Target, a DUF3151 domain-containing protein: MNSLTPGADLMAGPPPIHLPEDPAAAELVEGADVMEVVRRHPESPIAWATLGLLLADQTEDLDDLVTVYAYARVGYHRSLDQLRRNGWKGHGPVPWEHEPNRGFLQSLGLLALAARQIGETAEWERCAQFLRDSSRTAYDELLGDPDGDPDGDPDGDLDG

Starting design, a 64-residue minibinder: RELTPEERREFARRRLTLMFISAAIEGAEASGEPVAGRTAEELREKYDRYLRAYEESYRETVSR

The predicted pose of the binder on its target:
């Protein structure tokens, strides 16, 4: 199966964005304290998204969900800064398969879910569509509907 | 028994660490280069060890 080739690709969209490695990710792999990672790397989208994910896993409290939203919003905006520095023009693919892109994709997915939980429906819809346009894989992994598949058919890698 | 809020936070953090190790495995396999200073094989060994420790700790904690 061919991807579109250069020179013959008159209908190709913008090239995919491949963000550079994030030093915070290495610290997270080693199990570092998430708040300390954020303090050391406040520019890191994955650090903020992780702080939000940690809180979201522990809570049913609506006030905490507003805090999750705030953490996701910070990660999202930090990733927009990084995307722009790396050639992003406001649209185009940001592949989930490129591990350093996951700070943006995780922040955007968490923001979408937090917006839905606090009742900000327009923002939920905007973020979900933006995620899907950026990476269909990330959309499926982070926001997908497993109830539509028999047995919740996981693809074998839940971290995906 | 039920976990305390502190215990729930710690186990949630460990699950996120497992997620990051798995993402690093995927990145190392896709690129053929180390991620976070480790090869895909080193990351897989770390994942297996960390998962096993997580499961044992969780089981012991809930049975106190």
């Amino acid at each position: 199966m061919n991807s579109l080739t250069p020179g013959a690709d008159l209908m190709a969209g913008p090239p995919p964005i491949h963000l550079p490695e994030d030093p915070a990710a290495a610290e997270l792999v080693e199990g570092a304290d998430v708040m300390e990672v954020v303090r050391r790397h406040p520019e890191s989208p994955i650090a903020w998204a992780t702080l939000g994910l940690l809180l979201a896993d522990q809570t049913e409290d609506l006030d905490d969900l507003v805090t999750v939203y705030a953490y996701a919003r910070v990660g999202y905006h930090r990733s927009l800064d990084q995307l722009r520095r790396n050639g992003w023009k406001g649209h185009g693919p940001v592949p989930w398969e490129h591990e350093p892109n996951r700070g943006f994709l995780q922040s955007l997915g968490l923001l979408a879910l937090a917006a839905r939980q606090i009742g900000e429906t327009a923002e939920w819809e905007r973020c979900a569509q933006f995620l899907r346009d950026s990476s269909r894989t990330a959309y499926d992994e982070l926001l997908g509907d497993p109830d539509g598949d028999p047995d919740g058919d996981p693809d074998g890698d839940l971290d995906g | 028994r039920e976990l305390t809020p502190e215990e729930r936070r710690e186990f949630a953090r460990r699950r996120l660490t497992l997620m990051f190790i798995s993402a690093a495995i995927e990145g190392a396999e896709a690129s053929g280069e180390p991620v976070a200073g480790r090869t895909a094989e080193e990351l897989r060994e770390k994942y297996d060890r960390y998962l096993r420790a997580y499961e044992e700790s969780y089981r012991e904690t809930v049975s106190r």

The site was a mostly helical surface of the target, where Ala26, Leu28, Val29, Ile46, Thr50, Leu53 and Leu54 formed a largely nonpolar patch, accompanied by the charged Glu30, Asp57, Glu99 and Arg102. The binder met it with its first helix, a loop and part of its second helix.

All structures and outcomes here were computed, so each change in binding is a prediction and was never measured. Every candidate was made from, and compared with, the current lead, which at first was the starting design.

## Candidate 1

With phenylalanine in place of Arg15 and leucine in place of Arg38, predicted affinity fell. Both binder arginines had formed salt bridges with the target, Arg15 from the first helix to Asp57 and Arg38 from the loop to Glu30. Nonpolar side chains cannot keep such pairings, a likely cost, although the candidate could not be placed reliably enough to show new contacts.

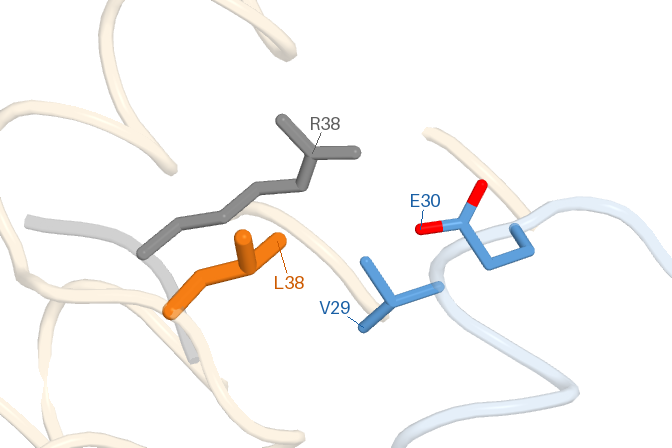
Leucine (orange, new) in place of the binder's Arg38 (gray, old), with target Val29 and Glu30 in blue. The close-ups each come from a single predicted structure, whose polar contacts are dashed; the text counts only contacts that most of the models share.

## Candidate 2

Lysine in place of Arg15, together with arginine in place of Tyr47, lowered predicted affinity. Lysine kept the charge that had paired with target Asp57, but has less reach and fewer hydrogen-bond donors. Tyr47, on the binder's second helix, had made no steady target contact. No dependable complex emerged, and either substitution could have been responsible.

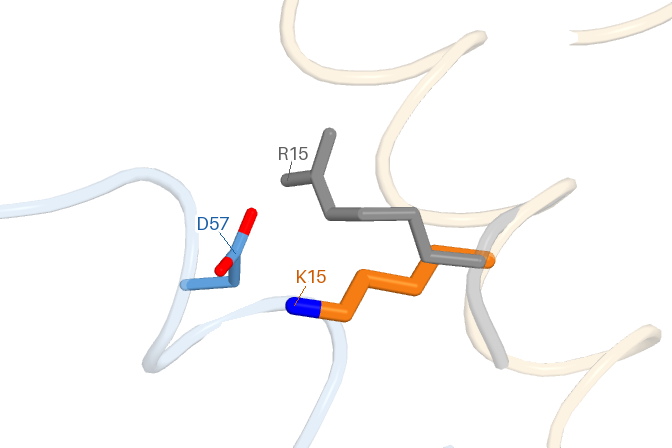
Lysine in place of Arg15, overlaid on the earlier design's pose, with target Asp57.

## Candidate 3

The only substitution was lysine in place of Arg9, and predicted affinity fell. This first-helix arginine had rested against target Leu54 and Gln58. Where the lysine would sit was uncertain, but positive charge alone was apparently not enough at this position.

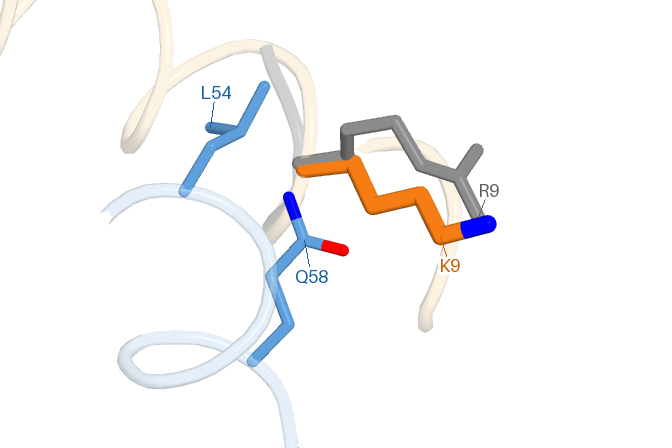
Lysine in place of Arg9, overlaid on the earlier pose, with target Leu54 and Gln58.

## Candidate 4

Glutamate in place of Ser22 brought a fall in predicted affinity. The serine, on the binder's first helix, had no consistent partner on the target, and the candidate's placement was unreliable. The contacts did not explain this result.

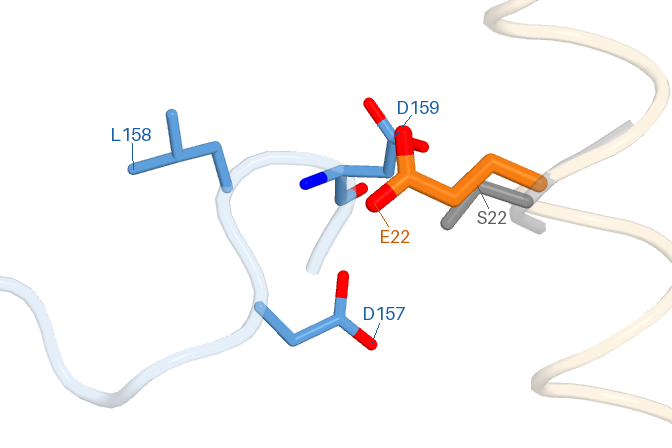
Glutamate in place of Ser22, superimposed on the earlier pose, with target Asp157, Leu158 and Asp159.

## Candidate 5

Leucine in place of Arg8 and phenylalanine in place of Ala36 left predicted affinity about the same. On the first helix, position 8 lost a glancing contact with target Gln58. In the loop, the ring kept alanine's contacts with target Ala26 and Val29 and also reached Ala25 and Glu99. The wider contact came with no net benefit, and neither substitution was kept.

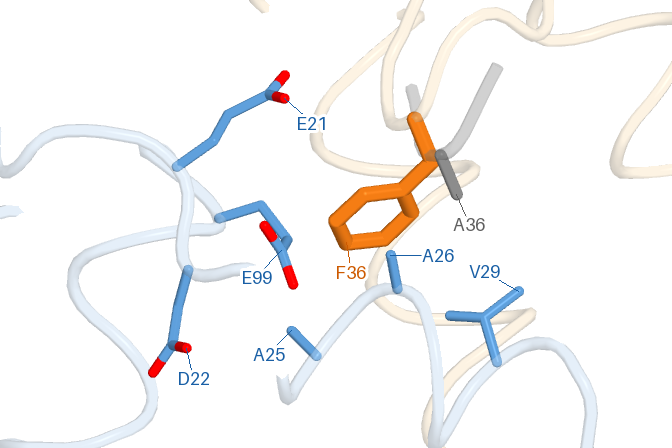
Phenylalanine in place of Ala36, with target residues including Ala25, Ala26, Val29 and Glu99.

## Candidate 6

This candidate carried phenylalanine in place of Met19 and alanine in place of Phe20, and its predicted affinity fell. On the first helix, Met19 had only grazed target Leu53 and Gln106, whereas Phe20 had lain against Leu28, Val29, Ile46 and Thr50. Alanine may have left that patch uncovered, or the new ring may have fitted poorly; no trustworthy structure was available to decide.

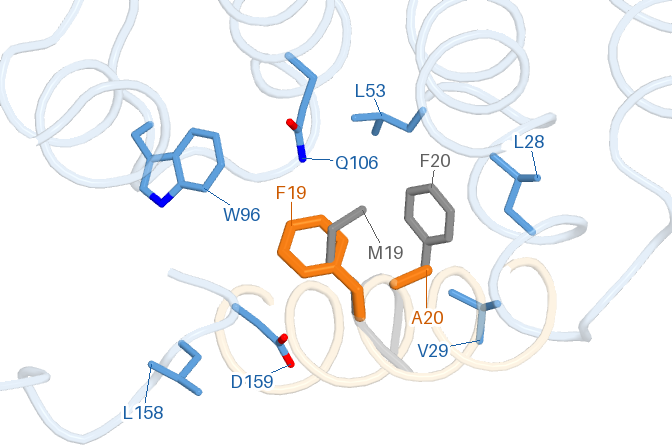
Phenylalanine in place of Met19 and alanine in place of Phe20, overlaid on the earlier pose, with target residues including Leu28, Val29, Leu53 and Gln106.

## Candidate 7

With aspartate in place of Leu16, predicted affinity dropped. The leucine had joined the first helix to target Leu53 and Leu54. The new arrangement was unresolved, but a carboxylate there would probably have to shed water without finding a compensating partner.

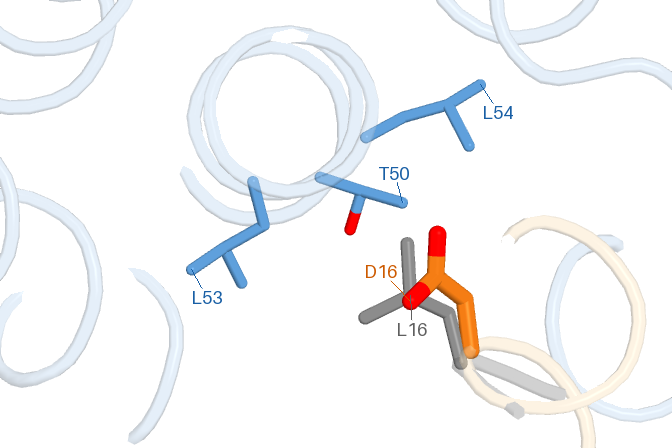
Aspartate in place of Leu16, set on the earlier pose, with target Thr50, Leu53 and Leu54.

## Candidate 8

Leucine went in place of both Ile21 and Arg38, and predicted affinity fell. The binder's Ile21 had brushed target Val29, while Arg38 had paired with Glu30. As in candidate 1, no clear binding mode emerged. Loss of that salt bridge was a plausible shared cause, though Arg38 was never changed alone.

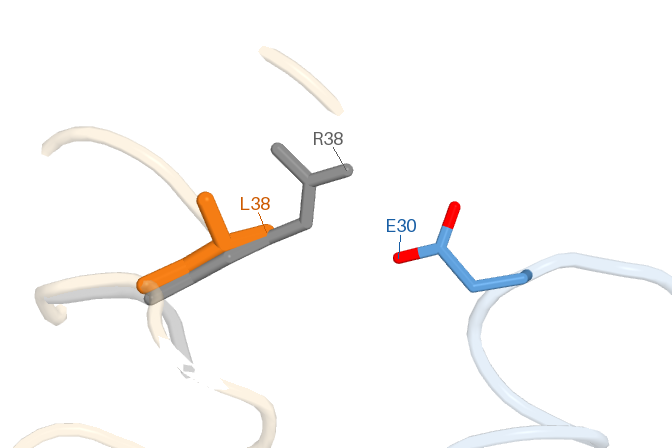
Leucine in place of Arg38, overlaid on the earlier pose, with target Glu30.

## Candidate 9

Isoleucine in place of Phe20 and glutamine in place of Ile21 reduced predicted affinity. Both original residues had faced target Val29, with Phe20 also covering Leu28, Ile46 and Thr50. Changing shape and polarity together may have spoiled that fit, but the new contacts could not be established.

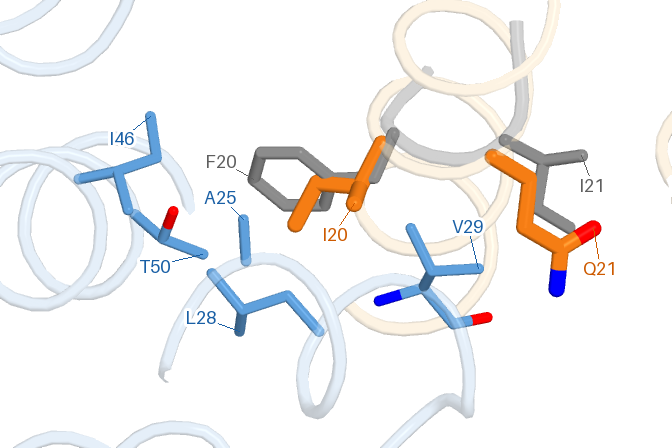
Isoleucine in place of Phe20 and glutamine in place of Ile21, on the earlier pose, with target Ala25, Leu28, Val29, Ile46 and Thr50.

## Candidate 10

Threonine in place of Arg9 made predicted affinity fall, and left the binder's placement uncertain. Threonine is much shorter than the arginine that had reached target Leu54 and Gln58. Taken with the lysine result, this suggested that arginine's length or flat guanidinium group mattered.

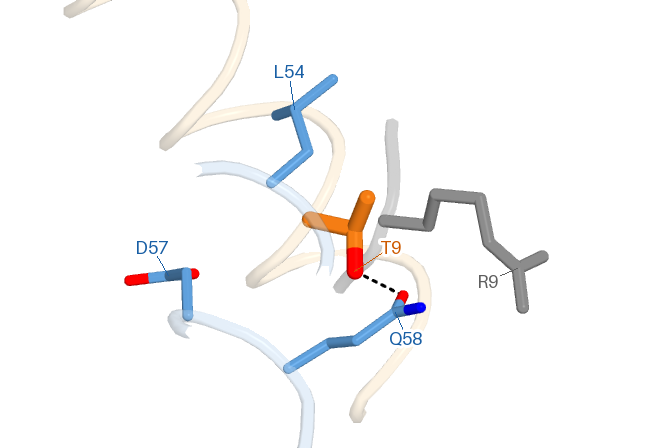
Threonine in place of Arg9, with target Leu54, Asp57 and Gln58.

## Candidate 11

When isoleucine stood in place of Arg9 and tyrosine in place of Phe20, predicted affinity fell. The arginine beside target Leu54 and Gln58 was gone, and the ring facing Leu28, Val29, Ile46 and Thr50 had gained a hydroxyl. The complex was too uncertain to interpret. Other replacements of Arg9 had been costly alone, so the tyrosine was not necessarily to blame.

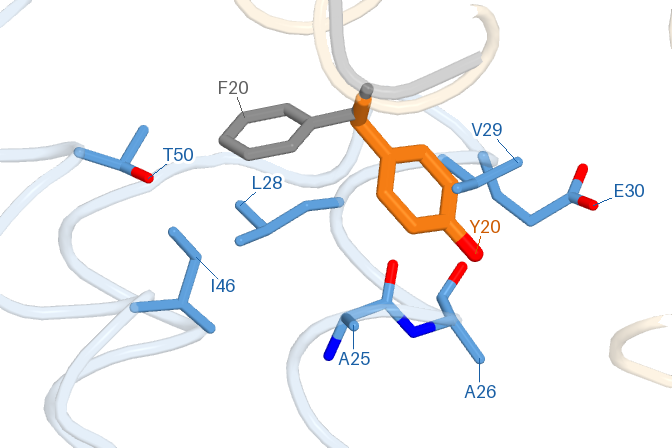
Tyrosine in place of Phe20, superimposed on the earlier pose, with target residues including Leu28, Val29, Ile46 and Thr50.

## Candidate 12

With arginine in place of Ala12 and asparagine in place of Phe20, predicted affinity rose sharply. Arg12 lay against target Asp57, as the alanine had, now bringing a positive side chain to an acidic residue. Of the ring's former partners, Asn20 retained only Leu28. Elsewhere on the first helix, Leu16 gained contact with target Thr50, Thr17 with Gly31, and Met19 with Leu53.

The smaller, polar residue may have let the helix settle more closely, and the arginine may have added electrostatic attraction. Their contributions could not be separated. Both were carried forward in what became the current lead.

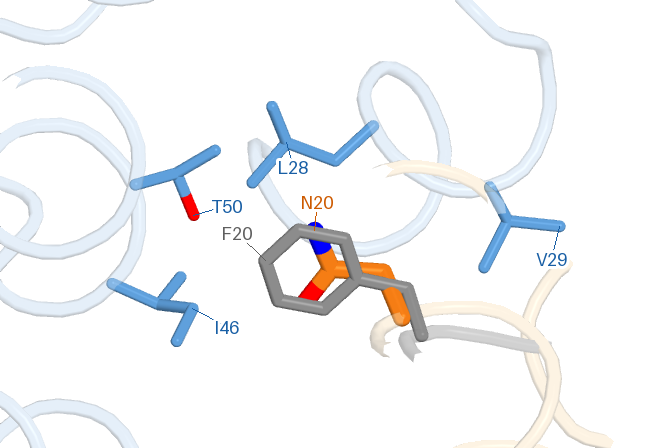
Asparagine in place of Phe20, with target Leu28, Val29, Ile46 and Thr50.

## Candidate 13

Valine in place of Arg13 and asparagine in place of Thr17 sent predicted affinity steeply down. Both first-helix residues had engaged target Gly31, Arg13 through a hydrogen bond to its backbone and Thr17 through close packing. Valine's side chain cannot donate that bond, which may have been part of the cost. No reliable complex was obtained.

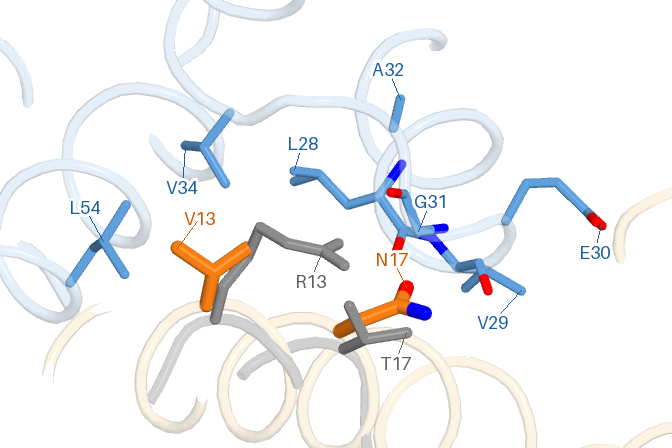
Valine in place of Arg13 and asparagine in place of Thr17, overlaid on the earlier pose, with target residues including Val29, Glu30, Gly31 and Ala32.

## Candidate 14

Leucine in place of Asn20 was combined with asparagine in place of Tyr54, and predicted affinity fell greatly. Asn20 had touched target Leu28, while the binder's Tyr54 had no lasting target contact. The candidate's position was unclear. Nonpolar bulk at position 20 may have disturbed the fit, or losing the second-helix tyrosine may have unsettled the binder's own fold.

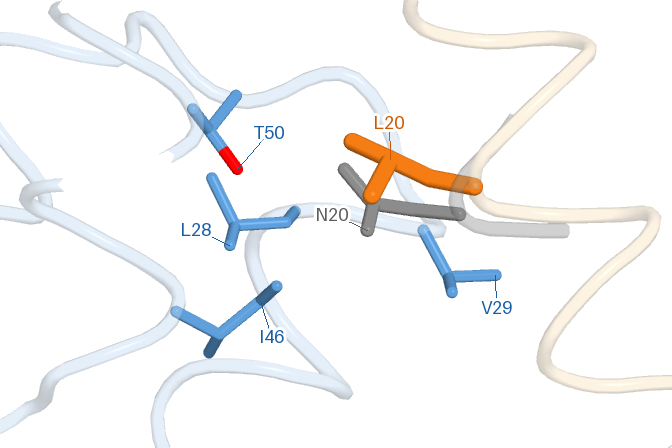
Leucine in place of Asn20, with target Leu28, Val29, Ile46 and Thr50.

## Candidate 15

Lysine in place of Ala23 produced a large fall in predicted affinity. This first-helix alanine had only just reached target Glu99 and Arg102. A long, positive side chain could have crowded the spot or repelled Arg102, although no dependable structure showed either effect.

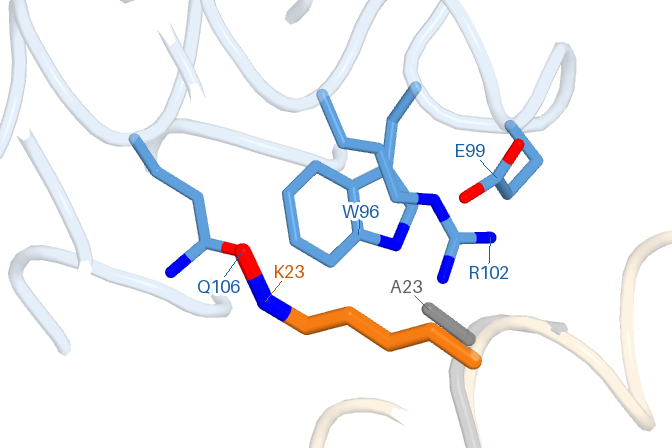
Lysine in place of Ala23, with target Trp96, Glu99, Arg102 and Gln106.

## Candidate 16

With phenylalanine in place of Thr17, predicted affinity fell sharply. The threonine had sat against target Gly31, and since glycine has no side chain, this meant a close approach to the backbone. There was probably too little room for a ring, though its position could not be modelled with confidence.

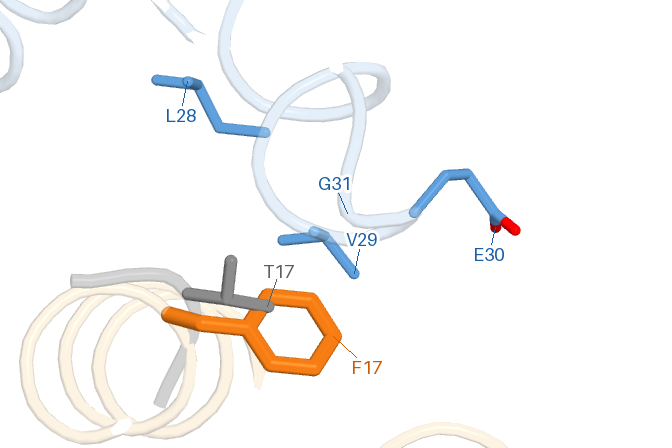
Phenylalanine in place of Thr17, with target Leu28, Val29, Glu30 and Gly31.

## Candidate 17

Phenylalanine in place of both Arg15 and Tyr47 lowered predicted affinity by a wide margin. Neither binder residue had a steady target contact in the current lead, even though Arg15 had paired with Asp57 in the starting design. The candidate had no well-defined placement, and the contacts left the loss unexplained.

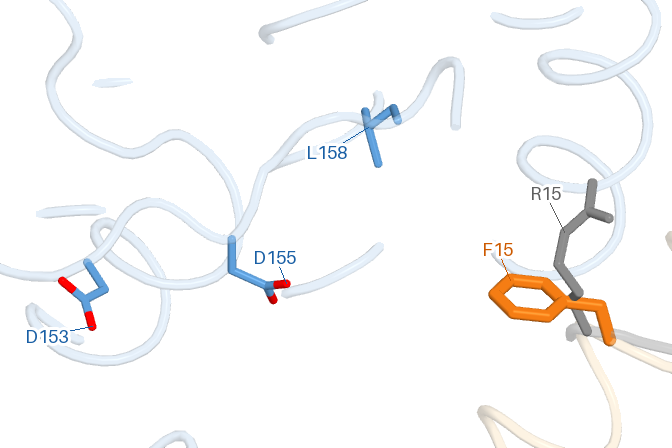
Phenylalanine in place of Arg15, with target Asp153, Asp155 and Leu158.

## Candidate 18

Threonine in place of Ala36 raised predicted affinity. The loop residue kept its contacts with target Ala26 and Val29 and added Ala25. Elsewhere, the binder's Ala23 settled against target Arg102, while Lys46 lost contact with Val29.

Phenylalanine had also reached Ala25 without a net gain, albeit in a different background and with a second substitution. Threonine's modest size or hydroxyl may therefore have mattered more than that contact alone. This candidate became the current lead.

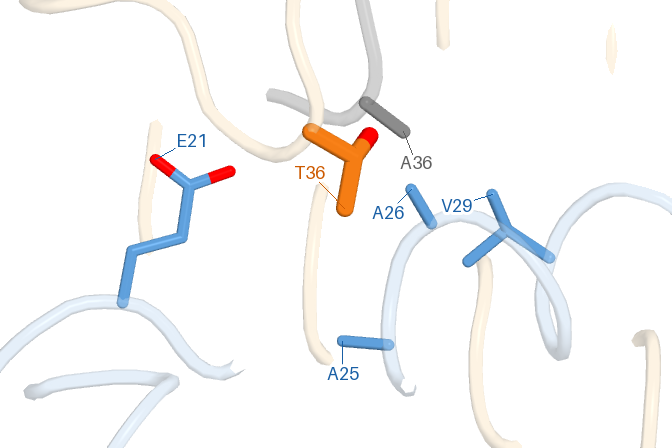
Threonine in place of Ala36, with target Glu21, Ala25, Ala26 and Val29.

## Candidate 19

This candidate had phenylalanine in place of Thr17 and isoleucine in place of Lys46, and predicted affinity fell steeply. Thr17 had fitted against target Val29 and Gly31, and Lys46, on the second helix, had formed a salt bridge with Glu30. No credible complex emerged. The ring alone had caused a large loss in candidate 16, so any added cost of removing the lysine remained unknown.

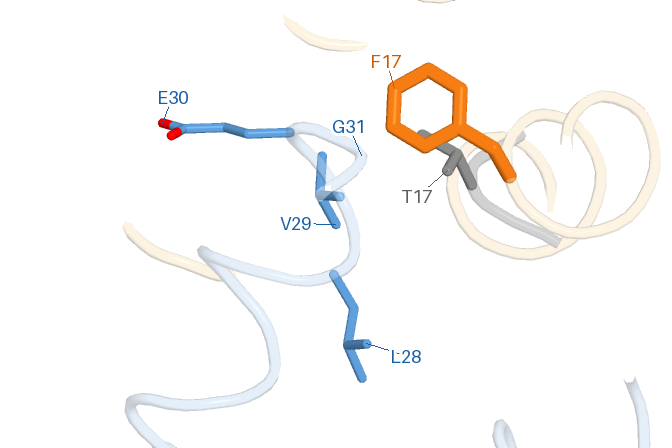
Phenylalanine in place of Thr17, shown with the target stretch from Leu28 to Gly31.

## The resulting design

The best design overall was candidate 18: RELTPEERREFRRRRLTLMNISAAIEGAEASGEPVTGRTAEELREKYDRYLRAYEESYRETVSR

It carried arginine in place of Ala12, asparagine in place of Phe20 and threonine in place of Ala36. Its predicted affinity was far above that of the starting design, and its interface was modelled with confidence.

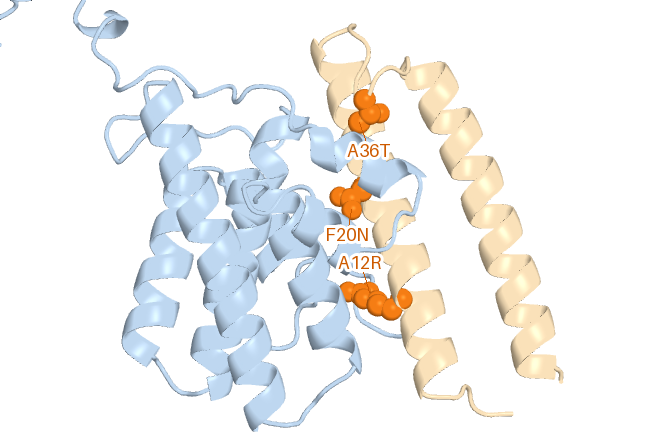
The whole final complex, with the target in pale blue, the binder in pale orange and the side chains that differ from the start as orange spheres.

## What the predictions favored

The binder's first helix carried most of the modelled interface. The predictions favored nonpolar Leu16 against target Thr50, Leu53 and Leu54, with Met19 and Ile21 extending the contact over Leu53 and Val29. Compact residues suited the close approaches: Thr17 at target Val29 and Gly31, Ala23 at Arg102, and the loop's Thr36 at Ala25, Ala26 and Val29. Asn20, favored together with Arg12 beside target Leu54 and Asp57, touched Leu28 and hydrogen-bonded to Thr50 in the final model, showing how a small polar group can find a partner within a mostly nonpolar patch.

Around this core, the favored design kept long, charged side chains. Arg9 lay on target Leu54, and Arg13 bonded to the Gly31 backbone. Salt bridges ran from the binder's Arg15 to Asp57, from Glu26 to Arg102, and from Arg38 and Lys46 to Glu30, although none was tested in isolation.

The predictions argued most directly against replacing Arg9, introducing an acid at binder position 16 or 22, putting a bulky ring at 17, or placing a long, positive side chain at 23.